The target is O-succinylbenzoic acid–CoA ligase from Rhodococcus wratislaviensis, an enzyme of menaquinone biosynthesis, and the chain used here may be just one domain of it.

Target sequence: MAYIDQDGWLFIVDRRTDMMLSGEVNIYPAEVEDVMRVNAAIDDIAVLGLPDDEWGQRVHAVVVPSSTVEAGDVLAREILSATARSLAKFKIPKTLEFHESLPYSPTGKLLRRVLRDELTH

Its site includes the strand residues A2 to D5 and G8 to I12, a loop running from V13 to M19, and the nearby L21 to N26. It extends across G49 to Q57 and reaches K109 and the helical arginines R112, R113 and R116. The binder is an 85-residue miniprotein.

Starting binder sequence: QFIVRAHFPLPNPPPHPGPQPLTGKSFSKYFSKDQQEFIMYLFDDIRDKMDSFPDPENLSKAEEAEVQAFVDRRVEEFYEEQRQQ

This is the structural model for those sequences.
């Protein structure tokens, strides 16, 4: 949870700062990732907020597709349609793209800053 | 309760004196586009920093101070960059 005051102080009041600020709600990447991760077409996934003029941030998914499926717009629609069965509409990723891999540290932690850099260039 | 703080000069600050929940609407309304981009990276960086500790759900006082010091350094770097432009 985050707060802003009239003096320009931003307060981050959660032990985890992984929320996405979309519209009038806060969305946590882990909730979306956990729902999507059960899909057999997905080998790996990361969800993050990207800049959006309408929403503040839009929910964006980066998917590593299973080797048994072909990446593309058809697969993306199938994944999002399946996700809609388990998530409220506003939590469903508005955009989705396929990557061959996600950036990890030597200790196996997802490097979200590195991923954001890749997506903004 | 763990609280990390960062200060941003706002061109159009919120009208109410007390802290208000940050939403996508207020984020877009009160922060400049440069601040918005920086804050999105900052949230990622804070998450990554907290996940580097053995128990991210139960930080020690020293670990909390490390997170705040990390945030202070990032914010200072952001403003140095802005002044040079």
């Amino acid at each position: 949870m985050a707060y802003i005051d009239q003096d320009g102080w931003l307060f981050i009041v959660d032990r985890r700062t992984d929320m996405m600020l979309s519209g009038e709600v806060n969305i946590y990447p882990a909730e979306v990732e956990d729902v999507m991760r059960v899909n057999a077409a997905i080998d790996d996934i990361a969800v993050l907020g990207l800049p959006d003029d309408e929403w503040g941030q839009r929910v964006h998914a980066v998917v590593v597709p299973s080797s048994t499926v072909e990446a593309g717009d058809v697969l993306a629609r199938e994944i999002l349609s399946a996700t809609a069965r388990s998530l409220a509409k506003f939590k469903i990723p508005k955009t989705l793209e396929f990557h061959e891999s996600l950036p990890y540290s030597p200790t196996g932690k997802l490097l979200r800053r590195v991923l954001r850099d890749e997506l903004t260039h | 309760q763990f609280i990390v703080r960062a200060h941003f000069p706002l061109p159009n600050p919120p009208p109410h004196p007390g802290p208000q929940p940050l939403t996508g609407k207020s984020f877009s309304k009160y922060f400049s586009k440069d601040q918005q981009e920086f804050i999105m990276y900052l949230f990622d960086d804070i998450r990554d920093k907290m996940d580097s500790f053995p128990d991210p759900e139960n930080l020690s006082k020293a670990e909390e101070a490390e997170v705040q010091a990390f945030v202070d350094r990032r914010v200072e770097e952001f403003y140095e960059e802005q002044r040079q432009q």

Every structure here is a prediction, and every statement about binding is inferred from those structures without measurement. Substitutions always refer to the binder. Each variant is made from, and compared with, the working design, which is the best so far and initially the starting sequence.

It seems from the models that F8→E/R74→Y is unfavorable to binding. Binder F8 pairs its backbone with target G8 and rests against target L10, while R74 lies near the like-charged target R113. The variant has no reliable placement, so its new contacts are unknown. A carboxylate beside leucine may cost more than removing the repulsion gains.

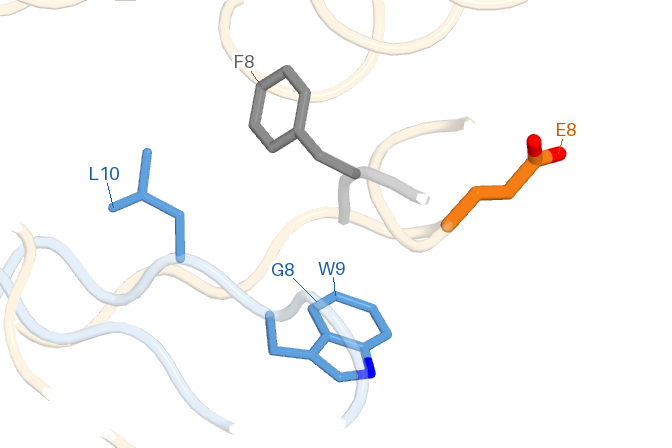
F8→E, laid onto the earlier design's pose near target G8, W9 and L10, with the old side chain gray, the new one orange and target residues blue. Throughout, dashed lines are the polar contacts of just the one model drawn; the text follows the consensus of the predictions, so the two can differ.

For the L22→F/F31→W variant, predicted affinity falls. Binder L22 fits against target A2, I4 and L21, and F31 also meets I4. Both replacements are larger and could crowd this shared hydrophobic patch, though the binding geometry is too uncertain to confirm it.

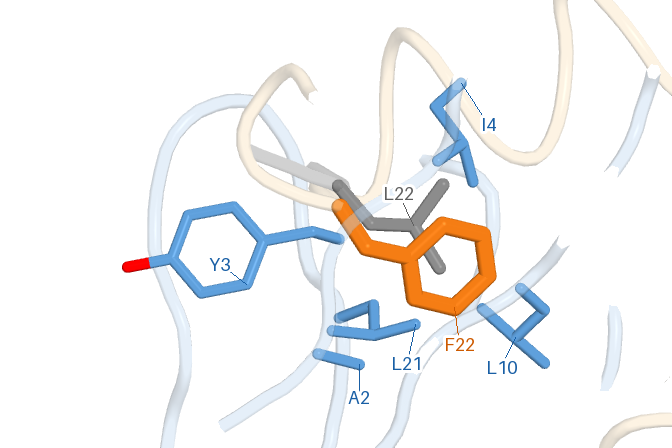
L22→F beside target A2, I4, L10 and L21.

Once P13→Q/I46→N is made, the modelled interaction is severely undermined. Binder P13 lies against target Q6 and I46 against target T17, and the variant finds no dependable arrangement on the target. Losing proline's rigidity, or trading a nonpolar side chain for an amide, could be responsible.

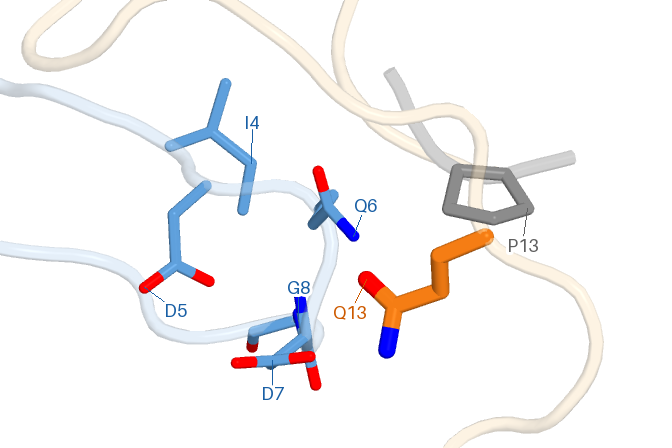
P13→Q, laid onto the earlier design's pose near target D5, Q6 and D7.

The H7→R/D51→E pair appears inconsequential for predicted binding and is not kept. Arginine retains histidine's hydrogen bond to the backbone of target D7 and its contact with W9, but leaves G8. Glutamate exchanges a backbone hydrogen bond to target K109 for a salt bridge. Comparable interactions seem to replace the old ones.

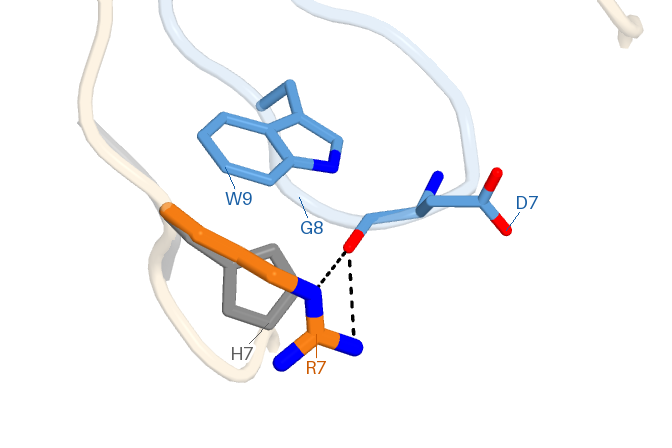
H7→R beside target D7, G8 and W9.

With R47→S, computed affinity rises, and this variant becomes the working design. The arginine, in the binder's second helix, forms a salt bridge with target D18 but also presses close to target R112. Serine gives up both while keeping the backbone hydrogen bond to target T17. Relief from repulsion or crowding apparently outweighs the salt bridge, so an ion pair is best judged together with its neighbors.

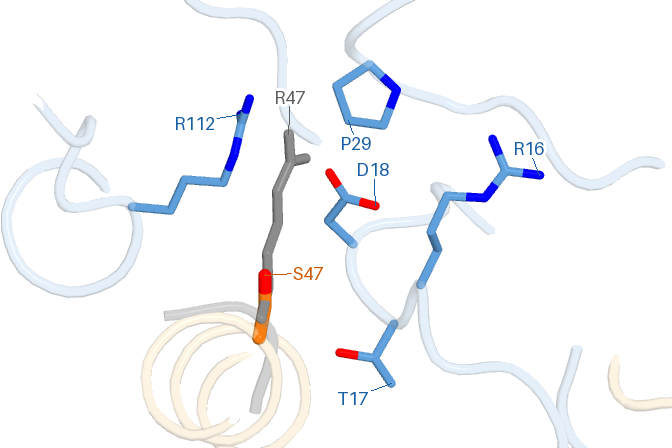
R47→S among target T17, D18 and R112.

Once P14→T/Y41→Q is made, the predicted interaction is undermined. Binder P14 sits against target D5 and Q6, which threonine only grazes. Y41 spreads over target R113, R116 and D117 and hydrogen-bonds to D117 and T120, whereas glutamine merely brushes R113. A new salt bridge from binder D48 to R113 does not appear to repay the lost ring contacts.

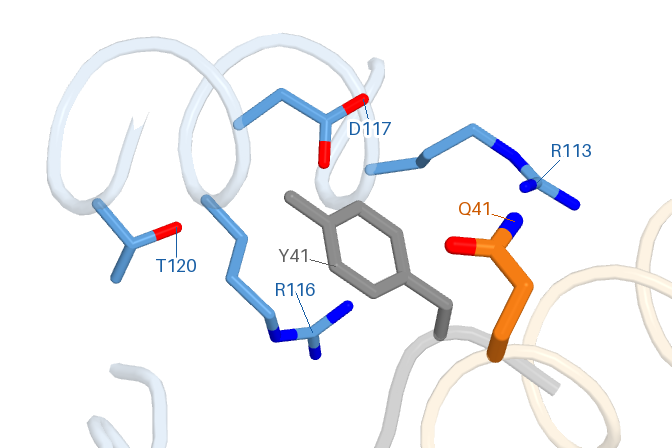
Y41→Q near target R113, R116, D117 and T120.

In the models, F2→V/A6→M/M40→Y is unfavorable to binding. Valine still meets target F11, and methionine at position 6 adds side-chain contact with target L10 and I12. Tyrosine keeps the contacts of M40 with target P51, Q57 and R116 and adds a hydrogen bond to the G56 backbone. These apparent gains leave the decline unexplained.

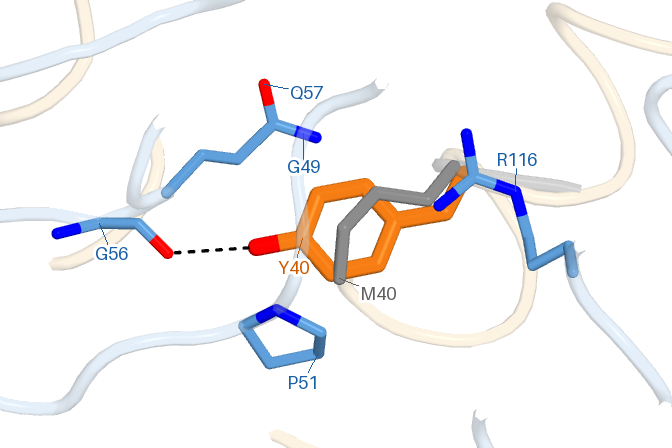
M40→Y among target P51, G56, Q57 and R116.

For the R5→N/Q20→V/S28→K variant, predicted affinity rises, and all three substitutions are carried forward. Position 5 still lies over target W9 and F11, and position 20 still pairs its backbone with target I4. The clearest change is in the first helix, where S28 hardly reaches target G56 but lysine hydrogen-bonds to the backbones of target D53 and E54. A long cationic side chain plausibly suits this acidic loop, although its contribution is not isolated.

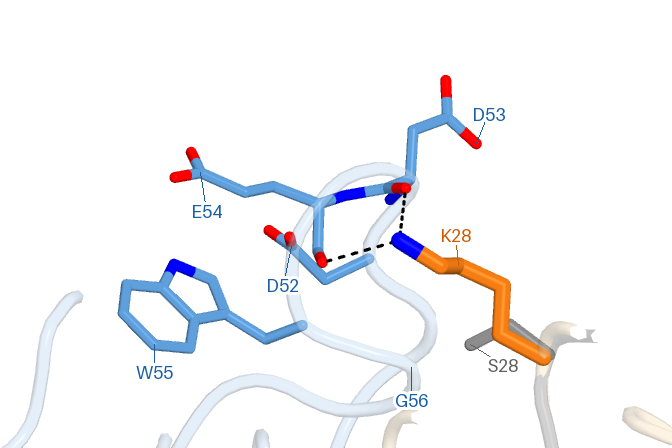
S28→K beside target D53, E54 and G56.

Once I3→V/E63→D is made, the modelled interaction is strengthened, and the working design takes both. Valine meets target V13 as isoleucine did, and neither acid at position 63 has a lasting target contact. Binder F2 gains contact with target D14, which suggests a small resettling of the N terminus but hardly establishes a cause.

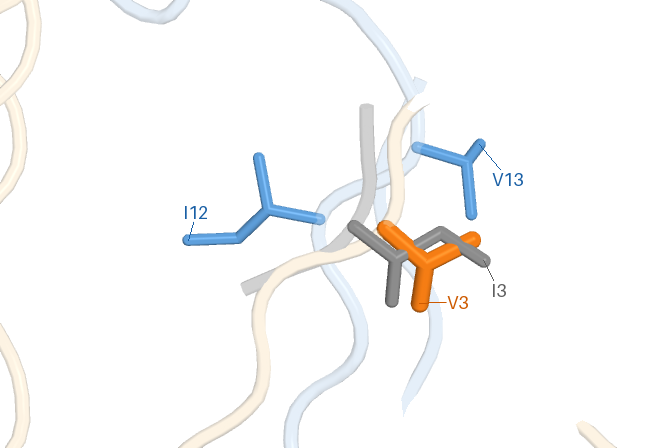
I3→V beside target I12 and V13.

It seems that L10→F/M50→Q is strongly unfavorable to predicted binding. Binder L10 lies against target G8 and M50 against target R15, and the variant cannot be placed with any certainty. Phenylalanine may be too bulky for so close an approach, or glutamine may be a poorer partner than methionine for the arginine's aliphatic stem.

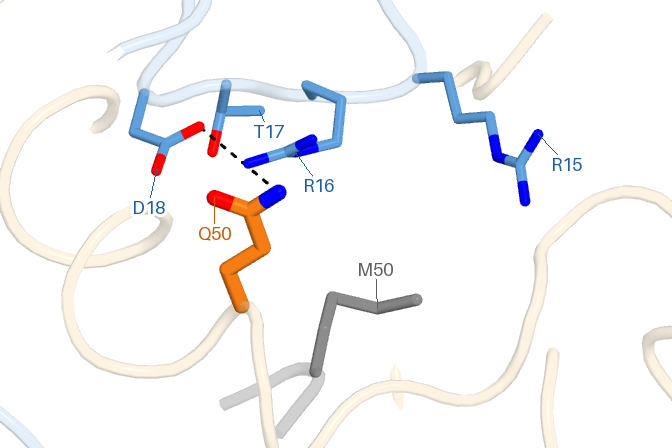
M50→Q near target R15, T17 and D18.

For the F2→L/D44→S/E57→K variant, computed affinity falls steeply. Leucine abandons the contacts of F2 with target D14 and R15 and only skims I12 and V13. Serine loses contact with target R112 and reduces the salt bridge with R116 to a hydrogen bond. Position 57 stays at the fringe of target R15, now with a like charge. Any of these could contribute.

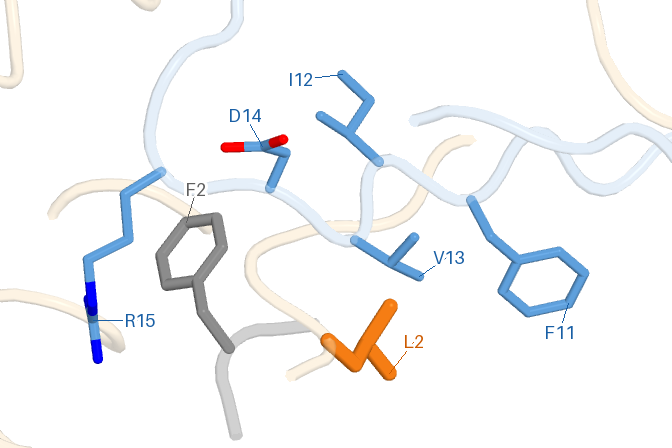
F2→L along target I12, V13, D14 and R15.

Once H16→G/D34→E is made, the predicted interaction is preserved at about the same level, and the working design stands. Position 16 is marginal to target Q6 before and after, and position 34 has no persistent partner. Both appear peripheral to recognition.

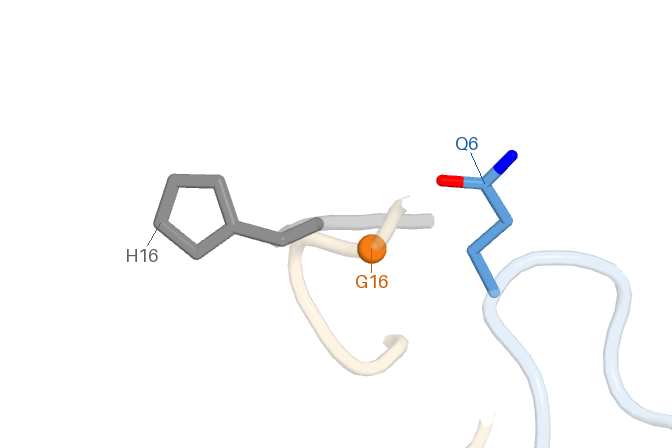
H16→G near target Q6.

The models indicate that F27→L/E37→V is favorable to binding, and both are retained. Leucine keeps the contact of F27 with target L21 while releasing Q57. In the second helix, a glutamate with no regular partner becomes a valine resting on target P51. This new nonpolar contact is a reasonable explanation, though a better fit at position 27 is also possible.

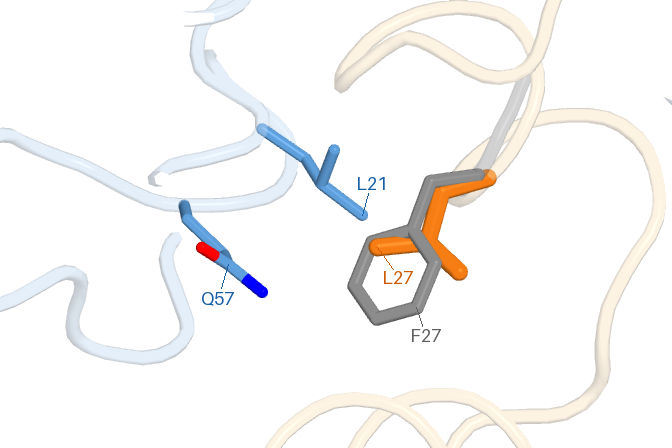
F27→L beside target L21 and Q57.

For the M40→Q/D44→E/E64→L variant, predicted affinity falls sharply. Binder M40 spans target P51 and R116, whereas glutamine leaves P51, meets Q57 and hydrogen-bonds to the G49 backbone. Position 44 keeps its salt bridge with R116, and position 64 loses a faint contact with target R15. The polar replacement of methionine is a likely suspect.

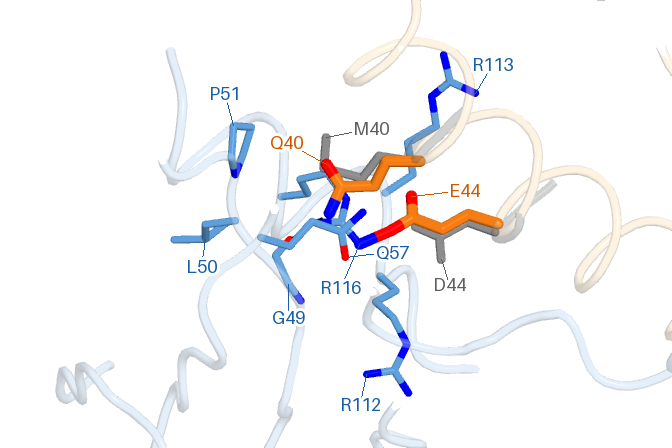
M40→Q and D44→E among target G49, P51, Q57 and R116.

Once M40→Q/I46→V is made, the modelled interaction is greatly undermined. Here glutamine stays against target P51 and hydrogen-bonds to R116, and valine still meets target T17. Both variants containing Q40 fare badly despite new hydrogen bonds, which suggests that the position prefers a nonpolar side chain, although neither tests it alone.

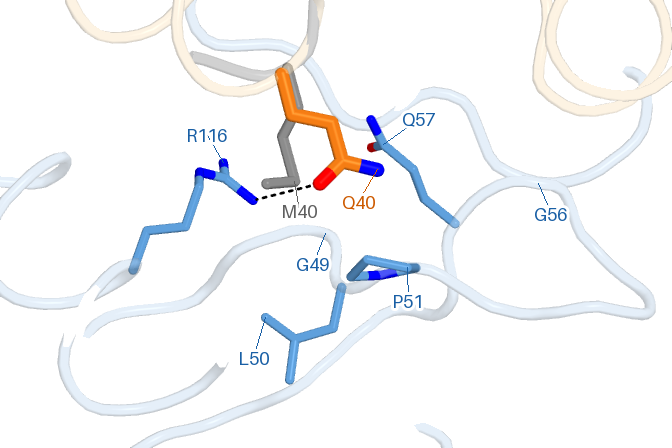
M40→Q beside target P51, Q57 and R116.

It appears that H7→S/Y30→M is unfavorable to predicted binding. Serine still touches target W9 but loses both G8 and the hydrogen bond to the D7 backbone, a bond that the longer arginine preserved. Methionine makes only slight contact with target I4, where Y30 sits firmly. Either loss could loosen the hold on the target's strands.

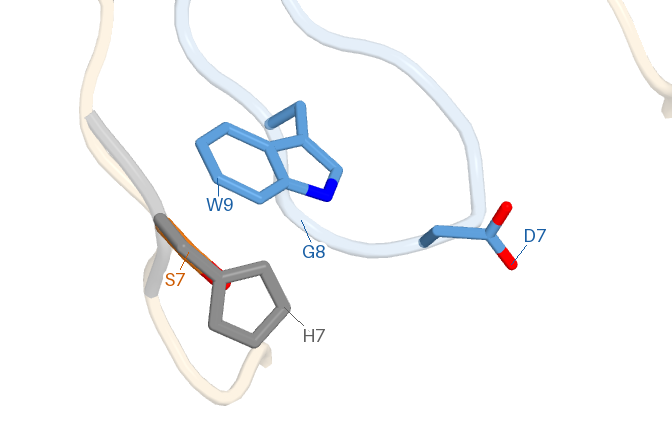
H7→S beside target D7, G8 and W9.

For the F2→L/H7→Y/F43→V variant, computed affinity drops far below that of the working design. Leucine again loses the firm contact with target D14 and R15, and tyrosine covers G8 and W9 without the hydrogen bond to D7. Binder F43 reaches target I12, T17 and L21, but valine reaches only T17, probably leaving a hydrophobic space unfilled.

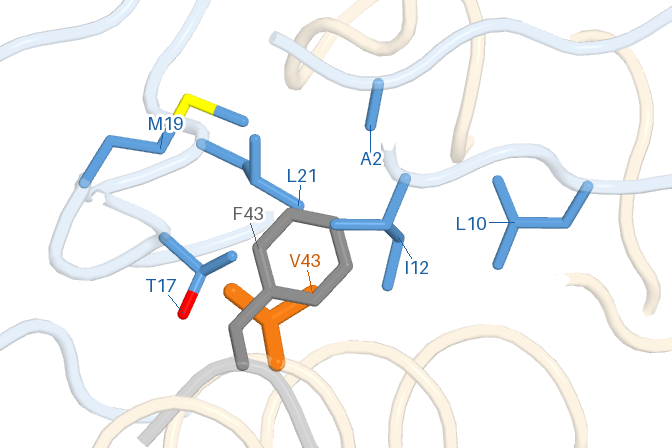
F43→V among target I12, T17 and L21.

Once D44→E/E64→Q is made, the predicted interaction is strengthened, and the pair joins the working design. Glutamate keeps the salt bridge with target R116 and, being a methylene longer, also lies along that arginine. Glutamine at position 64 has no sustained target contact. Since D44→E also accompanied M40→Q/E64→L, that earlier decline more probably came from its companions.

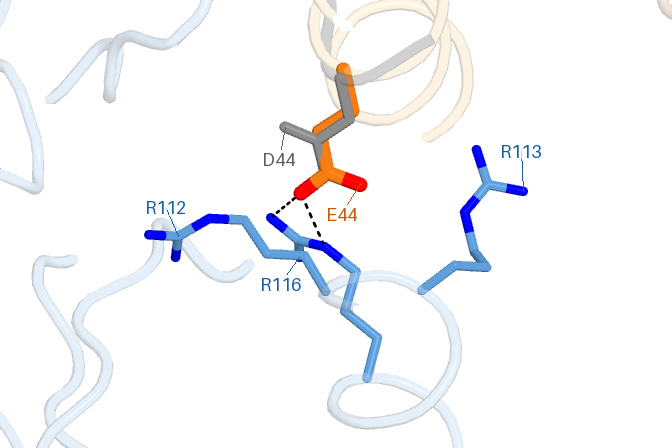
D44→E near target R112, R113 and R116.

In the models, Y30→F is strongly unfavorable to binding. Only a hydroxyl is removed, yet the ring now scarcely meets target I4, and binder F43 loses contact with target L21. No hydrogen bond from Y30 to the target is evident, so the size of the effect is not fully explained. The hydroxyl may help position the ring or support the binder's fold.

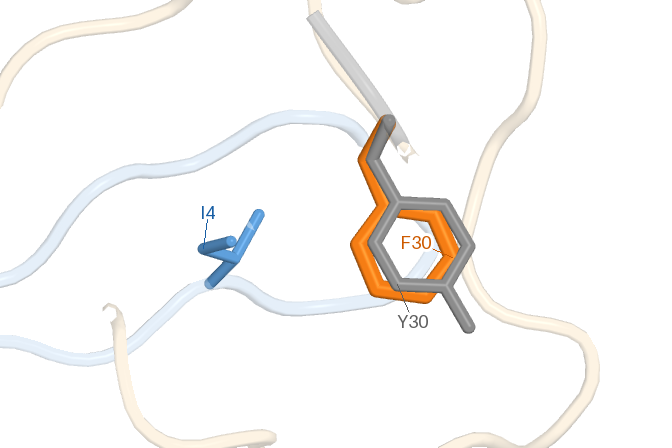
Y30→F beside target I4.

The best design overall is therefore the one completed by D44→E/E64→Q, which also carries R47→S, R5→N/Q20→V/S28→K, I3→V/E63→D and F27→L/E37→V. It is predicted to bind far better than the starting design, and its interface is modelled with confidence.

Final binder sequence: QFVVNAHFPLPNPPPHPGPVPLTGKSLKKYFSKDQQVFIMYLFEDISDKMDSFPDPENLSKADQAEVQAFVDRRVEEFYEEQRQQ

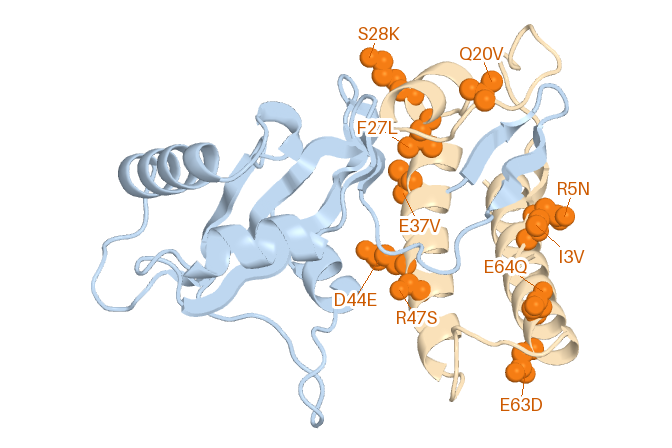
The final complex, with the target pale blue, the binder pale orange and side chains that differ from the start as orange spheres.

The predictions favor a binder that pairs backbone with the target's strands, through positions 4, 6, 8, 20 and 22, and covers the adjoining nonpolar surface with closely fitted side chains. These include binder F8 at target L10, L22 and L27 at target L21, Y30 and F31 at target I4, F43 at target I12 and L21, and V37 and M40 at target P51. Position 7 appears to need a donor that reaches the backbone of target D7, while binder F2 and Y41 offer broad rings to target R15 and to R113 and R116, respectively. Favored charges complement their surroundings, with lysines at 28 and 33 facing target D53 and E54, and acids at 44, 45, 48 and 51 facing target R116, R113 and K109.

The models argue most directly against arginine at position 47, where serine does better, and against removing the hydroxyl of Y30. Less certainly, because the substitutions came in groups, they discourage polar residues at 8, 40, 46 and 50, extra bulk at 10, 22 and 31, and the loss of the rings at 2, 41 and 43 or the prolines at 13 and 14.